Researcher: What surface does this 90-residue minibinder cover on its target, a Thermomonosporaceae transcriptional regulator with an XRE-family helix-turn-helix domain?

The target sequence: MANRVDPAMATFGKAVRAFRMAKGFTQDQLAQTINYSKAWLSNVETGQLRPLRKVICEFEAALGVTDQALLELYDELSKETVPGWARDWWDEEARASSLRAFEDSLIYGLLQTEDYARAVFRGDEEALQHRMARQARVLAGNPPTVRCVLDEMALYREIGGREVMRAQLEHLVTTATSIATIQIVPASANPHRLGAFTIASVDGGDVAYVENAVRGVVTNDRKDLLHLNDIWESIRSQALPVGMSIDFIARTVEERWI

The starting binder: SDEDEEIEALVAIIQAKIAAARQEAEENEDDPGNPDVVPFEVVDLLQRVADGTHALPNYTPEVARIVLEIVEDTIEIVQHRNYIQRALRN

Co-folded model of the target and the binder:
């Protein structure tokens, strides 16, 4: 794999360069001050090399930065795209004997085609690879029983263009039926407008993942689970039967995505 | 001088970008999960980077152009990260 410059470190390197130039230092002068080579500093400034966090304090001292702007920028730009809670949830999901998932606006992640997922992630290949690996891990070997309820609106939201949507919905009525039971809830029947959630049944009890506006929440709290079970039953009582749901999806392809 | 005028123009653009990001954060205070919103602490951080470089004696148009890139790049990186984290929920 070719060495690709991390955009975050390229941006951090620009900050080092901007402070150095504004201070009036050459690369050689700054590098000598902090006891590193000019080549090392050049690689930092272009983002080809990620300095250790402790070195940022040396930059600040040499450049007269007293408010930790460089250190805080380094920390902000170093934040992970794939957060720890997602990895924790994926581990529970992979251990599950059953999954009950509600989606309000997107096709459920385990049922996405690669092209649909690529469009969801706006071309971020790392996120896409995580989505595809998650599918492979959960669905291989002894896959869980999967029950998925989709809000009707998930079938209408254009992700990736018409061809991608058509292929995604055709996947739901073909290959995905061997993976999951799929039902559609009419938009008129979802009055609570709740966000997506998944309940995983694992050894030792249920664990749920709930989407909220800020981040995903993983919970095994009894009160949370009782509430989600009530919501699940309410949504399922409004959903079309499986056969009608598959017919509905097929008709949507024909009417909207040809 | 022509250089001073160029610096003033670039600084104005930098400050406008930071102000727009701050306004967006203020207008969406009640919707903290909006991926297009850069958190206040990041906006304040970008202001400190801009101010810290501008206060140094060799601030040139080239430095100002780099600072503008830092501001634009950081906003884009934060927004993209927020979007991906939201998208990974499903």
């Amino acid at each position: 794999m070719a060495n690709r410059v991390d955009p975050a470190m390229a941006t951090f390197g620009k900050a080092v360069r901007a402070f150095r130039m504004a201070k009036g230092f050459t690369q050689d002068q700054l590098a000598q001050t902090i006891n590193y080579s000019k080549a090392w500093l050049s690689n930092v400034e272009t983002g080809q090399l990620r300095p250790l966090r402790k070195v940022i304090c040396e930059f600040e001292a040499a450049l007269g930065v007293t408010d930790q702007a460089l250190l805080e920028l380094y920390d902000e730009l170093s934040k992970e795209t794939v957060p720890g809670w997602a990895r924790d949830w994926w581990d529970e999901e992979a251990r599950a004997s059953s999954l009950r998932a509600f989606e309000d606006s997107l096709i459920y992640g385990l049922l996405q085609t690669e092209d649909y997922a690529r469009a969801v992630f706006r071309g971020d290949e790392e996120a896409l690879q995580h989505r595809m690996a998650r599918q492979a891990r959960v669905l291989a070997g002894n896959p869980p029983t999967v029950r998925c309820v989709l809000d009707e609106m998930a079938l209408y939201r254009e992700i990736g263009g018409r061809e991608v949507m058509r292929a995604q919905l055709e996947h739901l009525v073909t290959t995905a039926t061997s993976i999951a039971t799929i039902q559609i809830v009419p938009a008129s029947a979802n009055p609570h407008r709740l966000g997506a959630f998944t309940i995983a049944s694992v050894d030792g009890g249920d664990v749920a993942y709930v989407e909220n506006a800020v981040r995903g929440v993983v919970t095994n709290d009894r009160k949370d689970l009782l509430h989600l079970n009530d919501i699940w039953e309410s949504i399922r009582s409004q959903a079309l039967p499986v056969g009608m749901s598959i017919d509905f999806i097929a008709r949507t392809v024909e009417e909207r995505w040809i | 001088s022509d250089e001073d005028e160029e610096i003033e123009a670039l600084v104005a653009i930098i400050q406008a970008k930071i102000a727009a990001a701050r306004q967006e954060a203020e207008e969406n205070e009640d919707d903290p999960g909006n991926p297009d919103v850069v958190p206040f602490e990041v906006v304040d951080l970008l202001q400190r980077v801009a101010d810290g470089t501008h206060a140094l004696p060799n601030y040139t148009p080239e430095v100002a152009r780099i600072v503008l890139e830092i501001v634009e790049d950081t906003i884009e990186i934060v927004q993209h990260r927020n979007y991906i984290q939201r998208a990974l929920r499903n």

Modeller: Binder helices 2 and 3 lie across target helices bearing Lys14, Phe19 and Leu73, and the binder's tail reaches toward target Trp85 and Arg131. All structures and binding effects here are predictions and may be mistaken. Each trial is compared with the best design so far, the reference.

Researcher: The first trial pairs R48P with R89A. Binder Arg48 bonds with target Asp67 and Glu72, while Arg89 lies against target Trp85, Tyr209, Glu211 and Arg215. Are these swaps likely to hurt the interaction?

Modeller: Yes, badly, by the prediction. Pro48 makes no lasting contact, Ala89 keeps Trp85 and Tyr209, and the binder shifts. Proline may disturb helix 2 as well as removing a salt bridge, but neither swap is isolated.

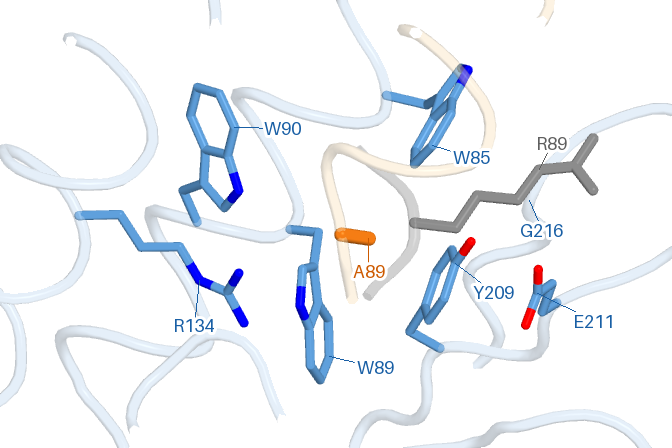
R89A amid target Trp85, Trp89, Trp90 and Tyr209, with the old side chain gray, the new one orange and the target blue. In every panel, a dashed line is a polar contact in that particular model; the text follows the consensus of the predictions, so the two can differ.

Researcher: Binder Val49 grazes target Phe19, Ala69 and Leu73, and Asn58 forms a backbone hydrogen bond with target Ala22. Tighter or looser after V49I with N58G?

Modeller: Much looser, as modelled. Neither new residue holds a contact, and the binder moves, bringing its Ile7, Leu10 and Val11 onto target Phe19. Glycine might slacken the loop, though the blame can't be divided here.

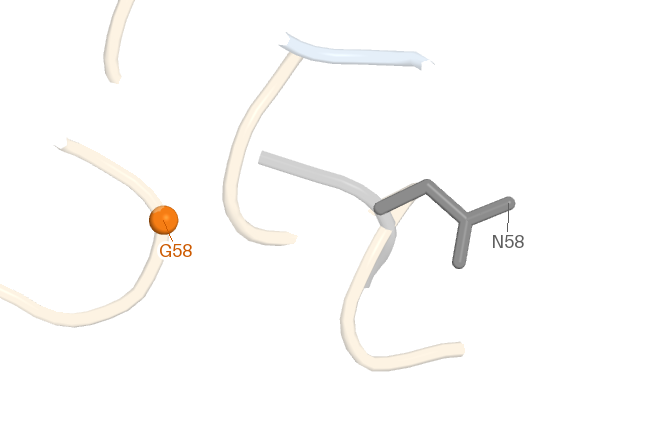
N58G, with the old binder overlaid on the new pose and no target residue near enough to draw.

Researcher: Binder Asp31 brushes target Ala213, and Arg81 forms a salt bridge with target Glu76 but sits near the like-charged Lys79. True or false: D31E with R81K would outperform the reference.

Modeller: False, they are predicted to tie. Glu31 finds no partner, and Lys81 hydrogen-bonds to the target backbone at Leu77 and Lys79. Those bonds may offset the lost bridge.

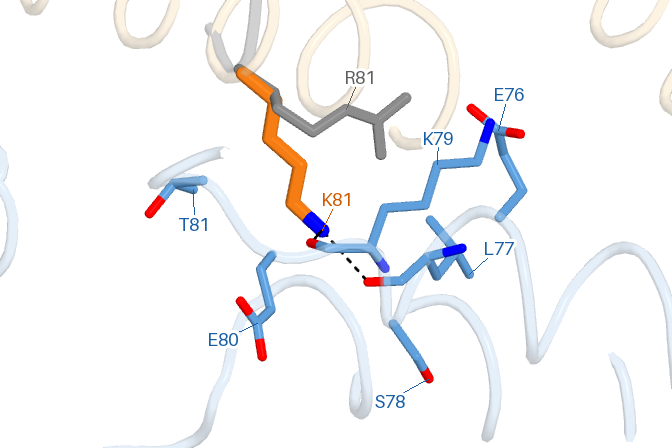
R81K near target Glu76, Leu77 and Lys79.

Researcher: Binder Leu45 rests on target Ala69, Glu72 and Leu73, while Asp73 bonds with target Thr11 and Lys14. Tell me whether L45F with D73E leaves binding better or worse.

Modeller: Neither; computed binding looks about equal. Phe45 trades Ala69 for target Glu76, and Glu73 keeps both polar links. The swaps preserve hydrophobicity and charge respectively, which probably explains the tolerance.

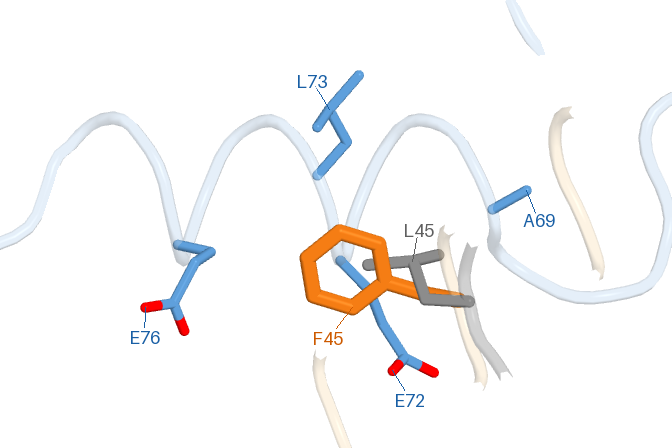
L45F beside target Ala69, Glu72, Leu73 and Glu76.

Researcher: Binder Gly52, in helix 2, only skims target Phe19. What happens to binding if we go with G52P?

Modeller: It's predicted to be roughly unchanged. Pro52 has no steady contact, and nearby gains and losses seem to cancel: binder His54 reaches target Phe19 as binder Thr53 leaves target Ala18. Lying near the helix's end may make proline tolerable.

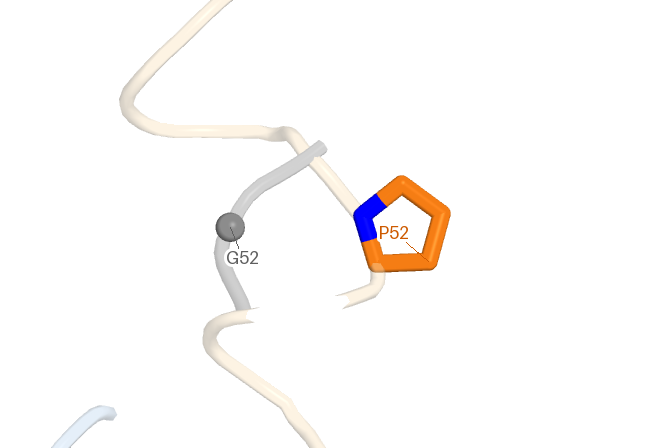
G52P, with the old binder superimposed on the new pose and no target residue within drawing range.

Researcher: Binder Val67, in helix 3, has only a glancing contact with target Ala18. Following V67A, how does the binder compare?

Modeller: It is expected to bind far worse. Ala67 makes no lasting contact, binder Val42 and Leu45 lose target contacts, and helix 1 moves onto target Phe19. So faint an original contact hardly explains this; perhaps valine supports the packing of the binder's own helices.

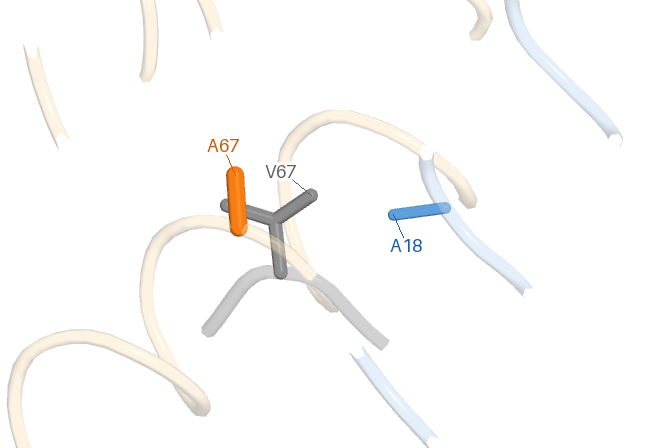
V67A next to target Ala18.

Researcher: The starting design is still the reference, then. Its Val42 touches target Glu76, and its Val49 just reaches target Phe19, Ala69 and Leu73. Is V42T with V49I likely to hurt?

Modeller: No, the prediction is that it helps, and both swaps carry forward into a new reference. Thr42 stays against Glu76, Ile49 settles on Leu73, and binder Arg48 gains a salt bridge with target Asp67. Threonine may suit an acidic neighbour, and isoleucine may fill a hydrophobic gap, but neither earns the credit alone. The earlier loss with V49I now seems more likely due to N58G or that pairing.

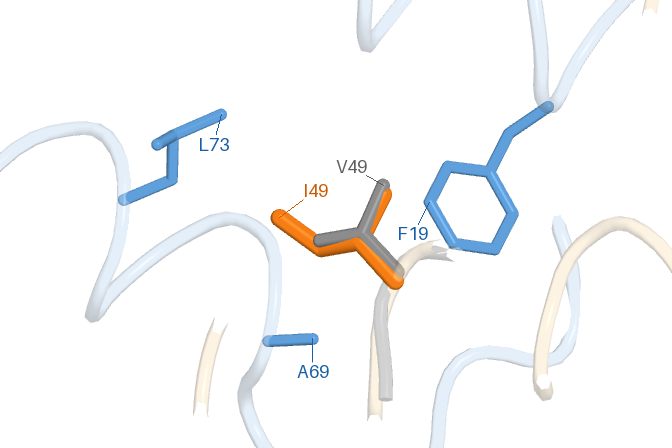
V49I facing target Phe19, Ala69 and Leu73.

Researcher: Binder Pro57, in a loop, lightly touches target Ala22. Tighter or looser after P57G?

Modeller: Neither, really, in the model. Gly57 forms a backbone hydrogen bond with Ala22, and binder Asn58 bonds to the backbone of target Met21. Added flexibility may cost what those bonds gain.

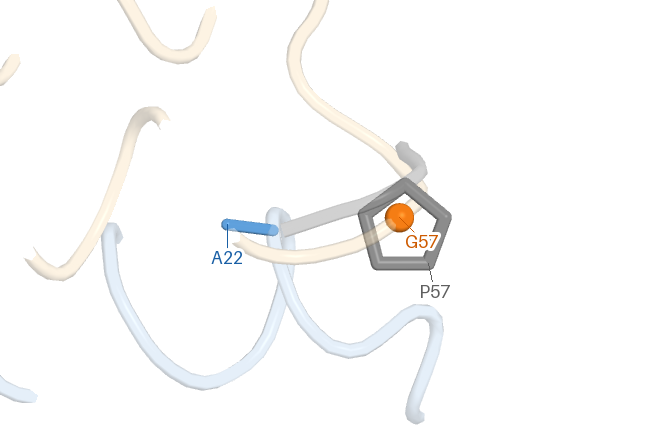
P57G alongside target Ala22.

Researcher: Binder Asp31 sits at the fringe of target Ala213, and Glu62 leans on target Met21. True or false: D31Y with E62D would beat the reference.

Modeller: False, a tie is predicted. Tyr31 finds no stable partner, and the shorter Asp62 hardly reaches Met21. Both positions appear peripheral.

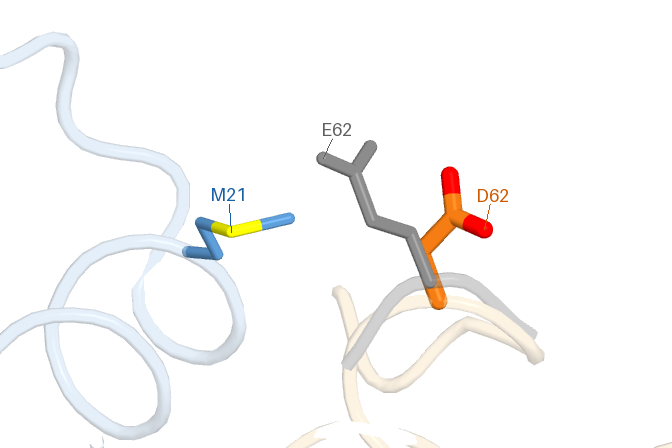
E62D by target Met21.

Researcher: Binder Ile70 nestles against target Lys14 and Ala15. Does I70V leave binding better or worse?

Modeller: Neither; the predictions are about level. Val70 keeps both contacts, so a smaller branched side chain apparently covers this spot adequately.

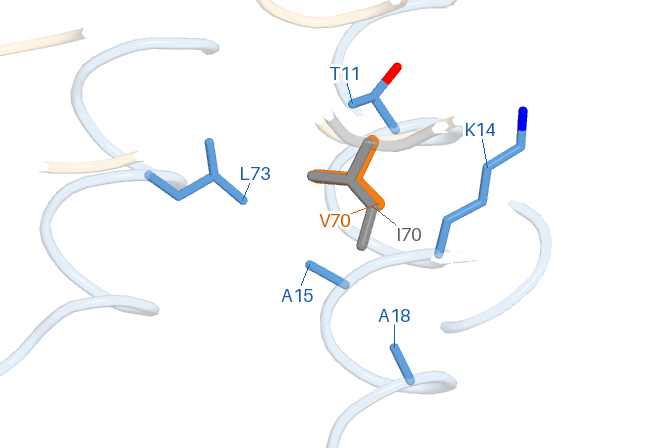
I70V among target Thr11, Lys14, Ala15, Ala18 and Leu73.

Researcher: Binder Ile49 sits on target Leu73, and Thr53 on target Ala18 and Phe19. What happens with I49L and T53V?

Modeller: Little changes in predicted binding. Leu49 keeps Leu73 and adds Phe19, while Val53 retains threonine's partners. Both are about the size of what they replace, which probably suits this nonpolar patch without improving the fit.

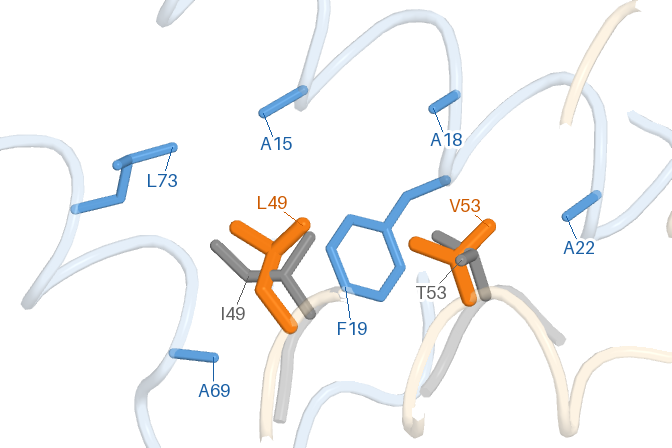
T53V and I49L against target Ala18, Phe19 and Leu73.

Researcher: Binder Glu69 makes a salt bridge with target Lys14. Following E69S, how does the binder compare?

Modeller: It is computed to bind comparably. Ser69 hydrogen-bonds to Lys14 instead. The charge may be dispensable because binder Asp73 also pairs with that lysine.

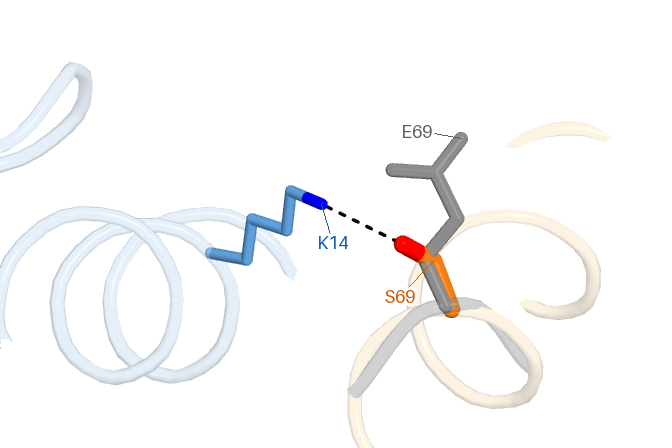
E69S close to target Lys14.

Researcher: In the reference, binder Gly33 skirts target Ala213 and Val214. Is G33D likely to hurt?

Modeller: No, the modelled interaction stays about the same. Asp33 only brushes target Asn212 and Ala213, and its charge finds no partner, so it presumably adds little.

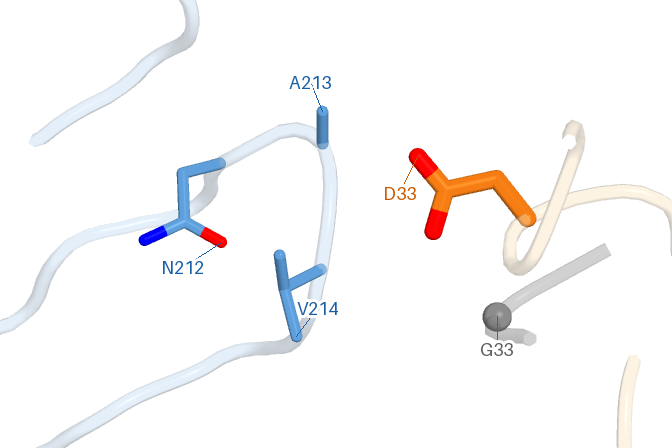
G33D near target Asn212, Ala213 and Val214.

Researcher: Take that same Gly33, along with binder Pro57, which grazes target Ala22. Tighter or looser after G33Y with P57V?

Modeller: Neither, according to the prediction, so the reference stands. Tyr33 lies against target Asn212 and Ala213, while Val57 remains marginal. Extra contact at this edge seems to be worth little.

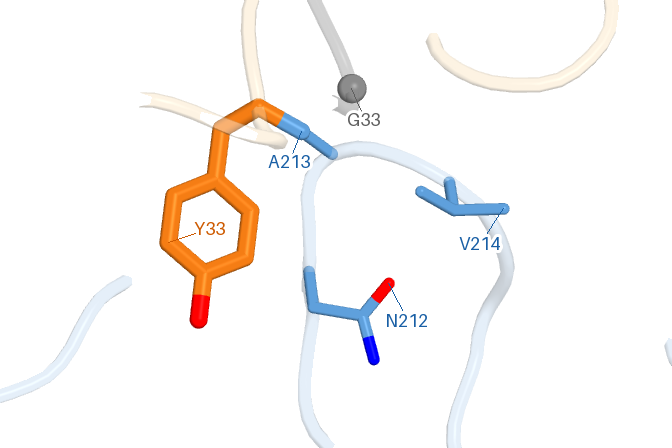
G33Y beside target Asn212, Ala213 and Val214.

Researcher: Binder Arg89 lies along target Trp85, Tyr209, Glu211 and Arg215, and hydrogen-bonds to the target backbone at Asn212 and Val214. True or false: R89L would outperform the reference.

Modeller: True, it is predicted to bind better, and it carries forward. Leu89 gives up those bonds but tucks against target Trp85, Ala86, Trp89, Trp90 and Tyr209, while binder Leu88 gains a backbone hydrogen bond with target Arg131. Leucine likely suits this aromatic pocket because it buries nonpolar surface without burying a charge. Alanine is probably too small to fill it, although that trial also included R48P.

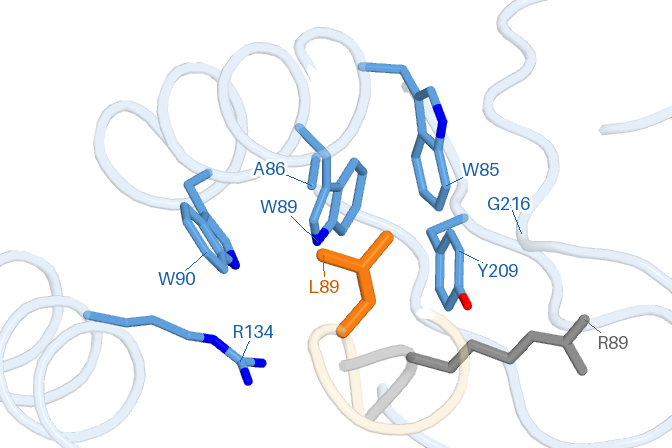
R89L surrounded by target Trp85, Ala86, Trp89, Trp90 and Tyr209.

Researcher: Which design comes out best overall?

Modeller: The one with V42T, V49I and R89L. It is predicted to bind better than the start, with a confidently modelled interface.

Its sequence: SDEDEEIEALVAIIQAKIAAARQEAEENEDDPGNPDVVPFETVDLLQRIADGTHALPNYTPEVARIVLEIVEDTIEIVQHRNYIQRALLN

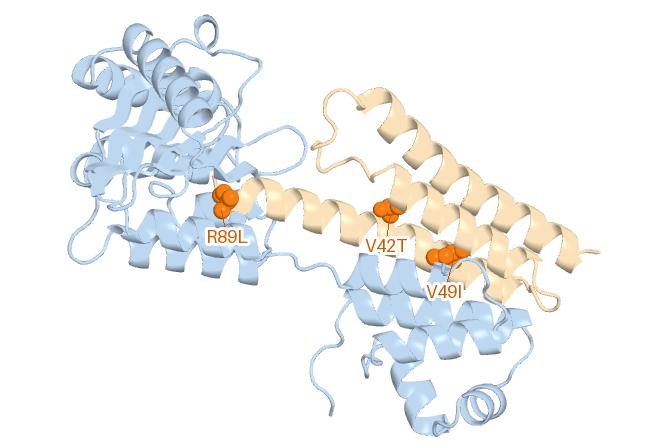
The final complex, with the target pale blue, the binder pale orange and the side chains that differ from the start as orange spheres.

Researcher: So what does this target want from a binder?

Modeller: The predictions favor leucine at binder position 89, in the target's tryptophan-rich pocket, and medium or large hydrophobic side chains at 45 and 49, over target Leu73. Thr42 is favored together with Ile49, though it has no steady contact in the final model. Binder position 53 accepts threonine or valine, 70 isoleucine or valine, and 73 either acidic residue opposite target Lys14.

Other parts of the modelled interface are never varied: binder Ile66 by target Ala18 and Met21, Ile84 and Leu88 on target Phe121, and Asn90 hydrogen-bonding to target Glu103, Gln112 and Arg131. Binder positions 31, 33, 57 and 62 look tolerant but unrewarding.

The predictions argue against shrinking binder Val67 to alanine, despite its faint contact. They also favor keeping binder Arg48 opposite target Asp67 and Glu72, and Asn58 against target Ala22, though the evidence against proline at 48 and glycine at 58 comes only from paired swaps.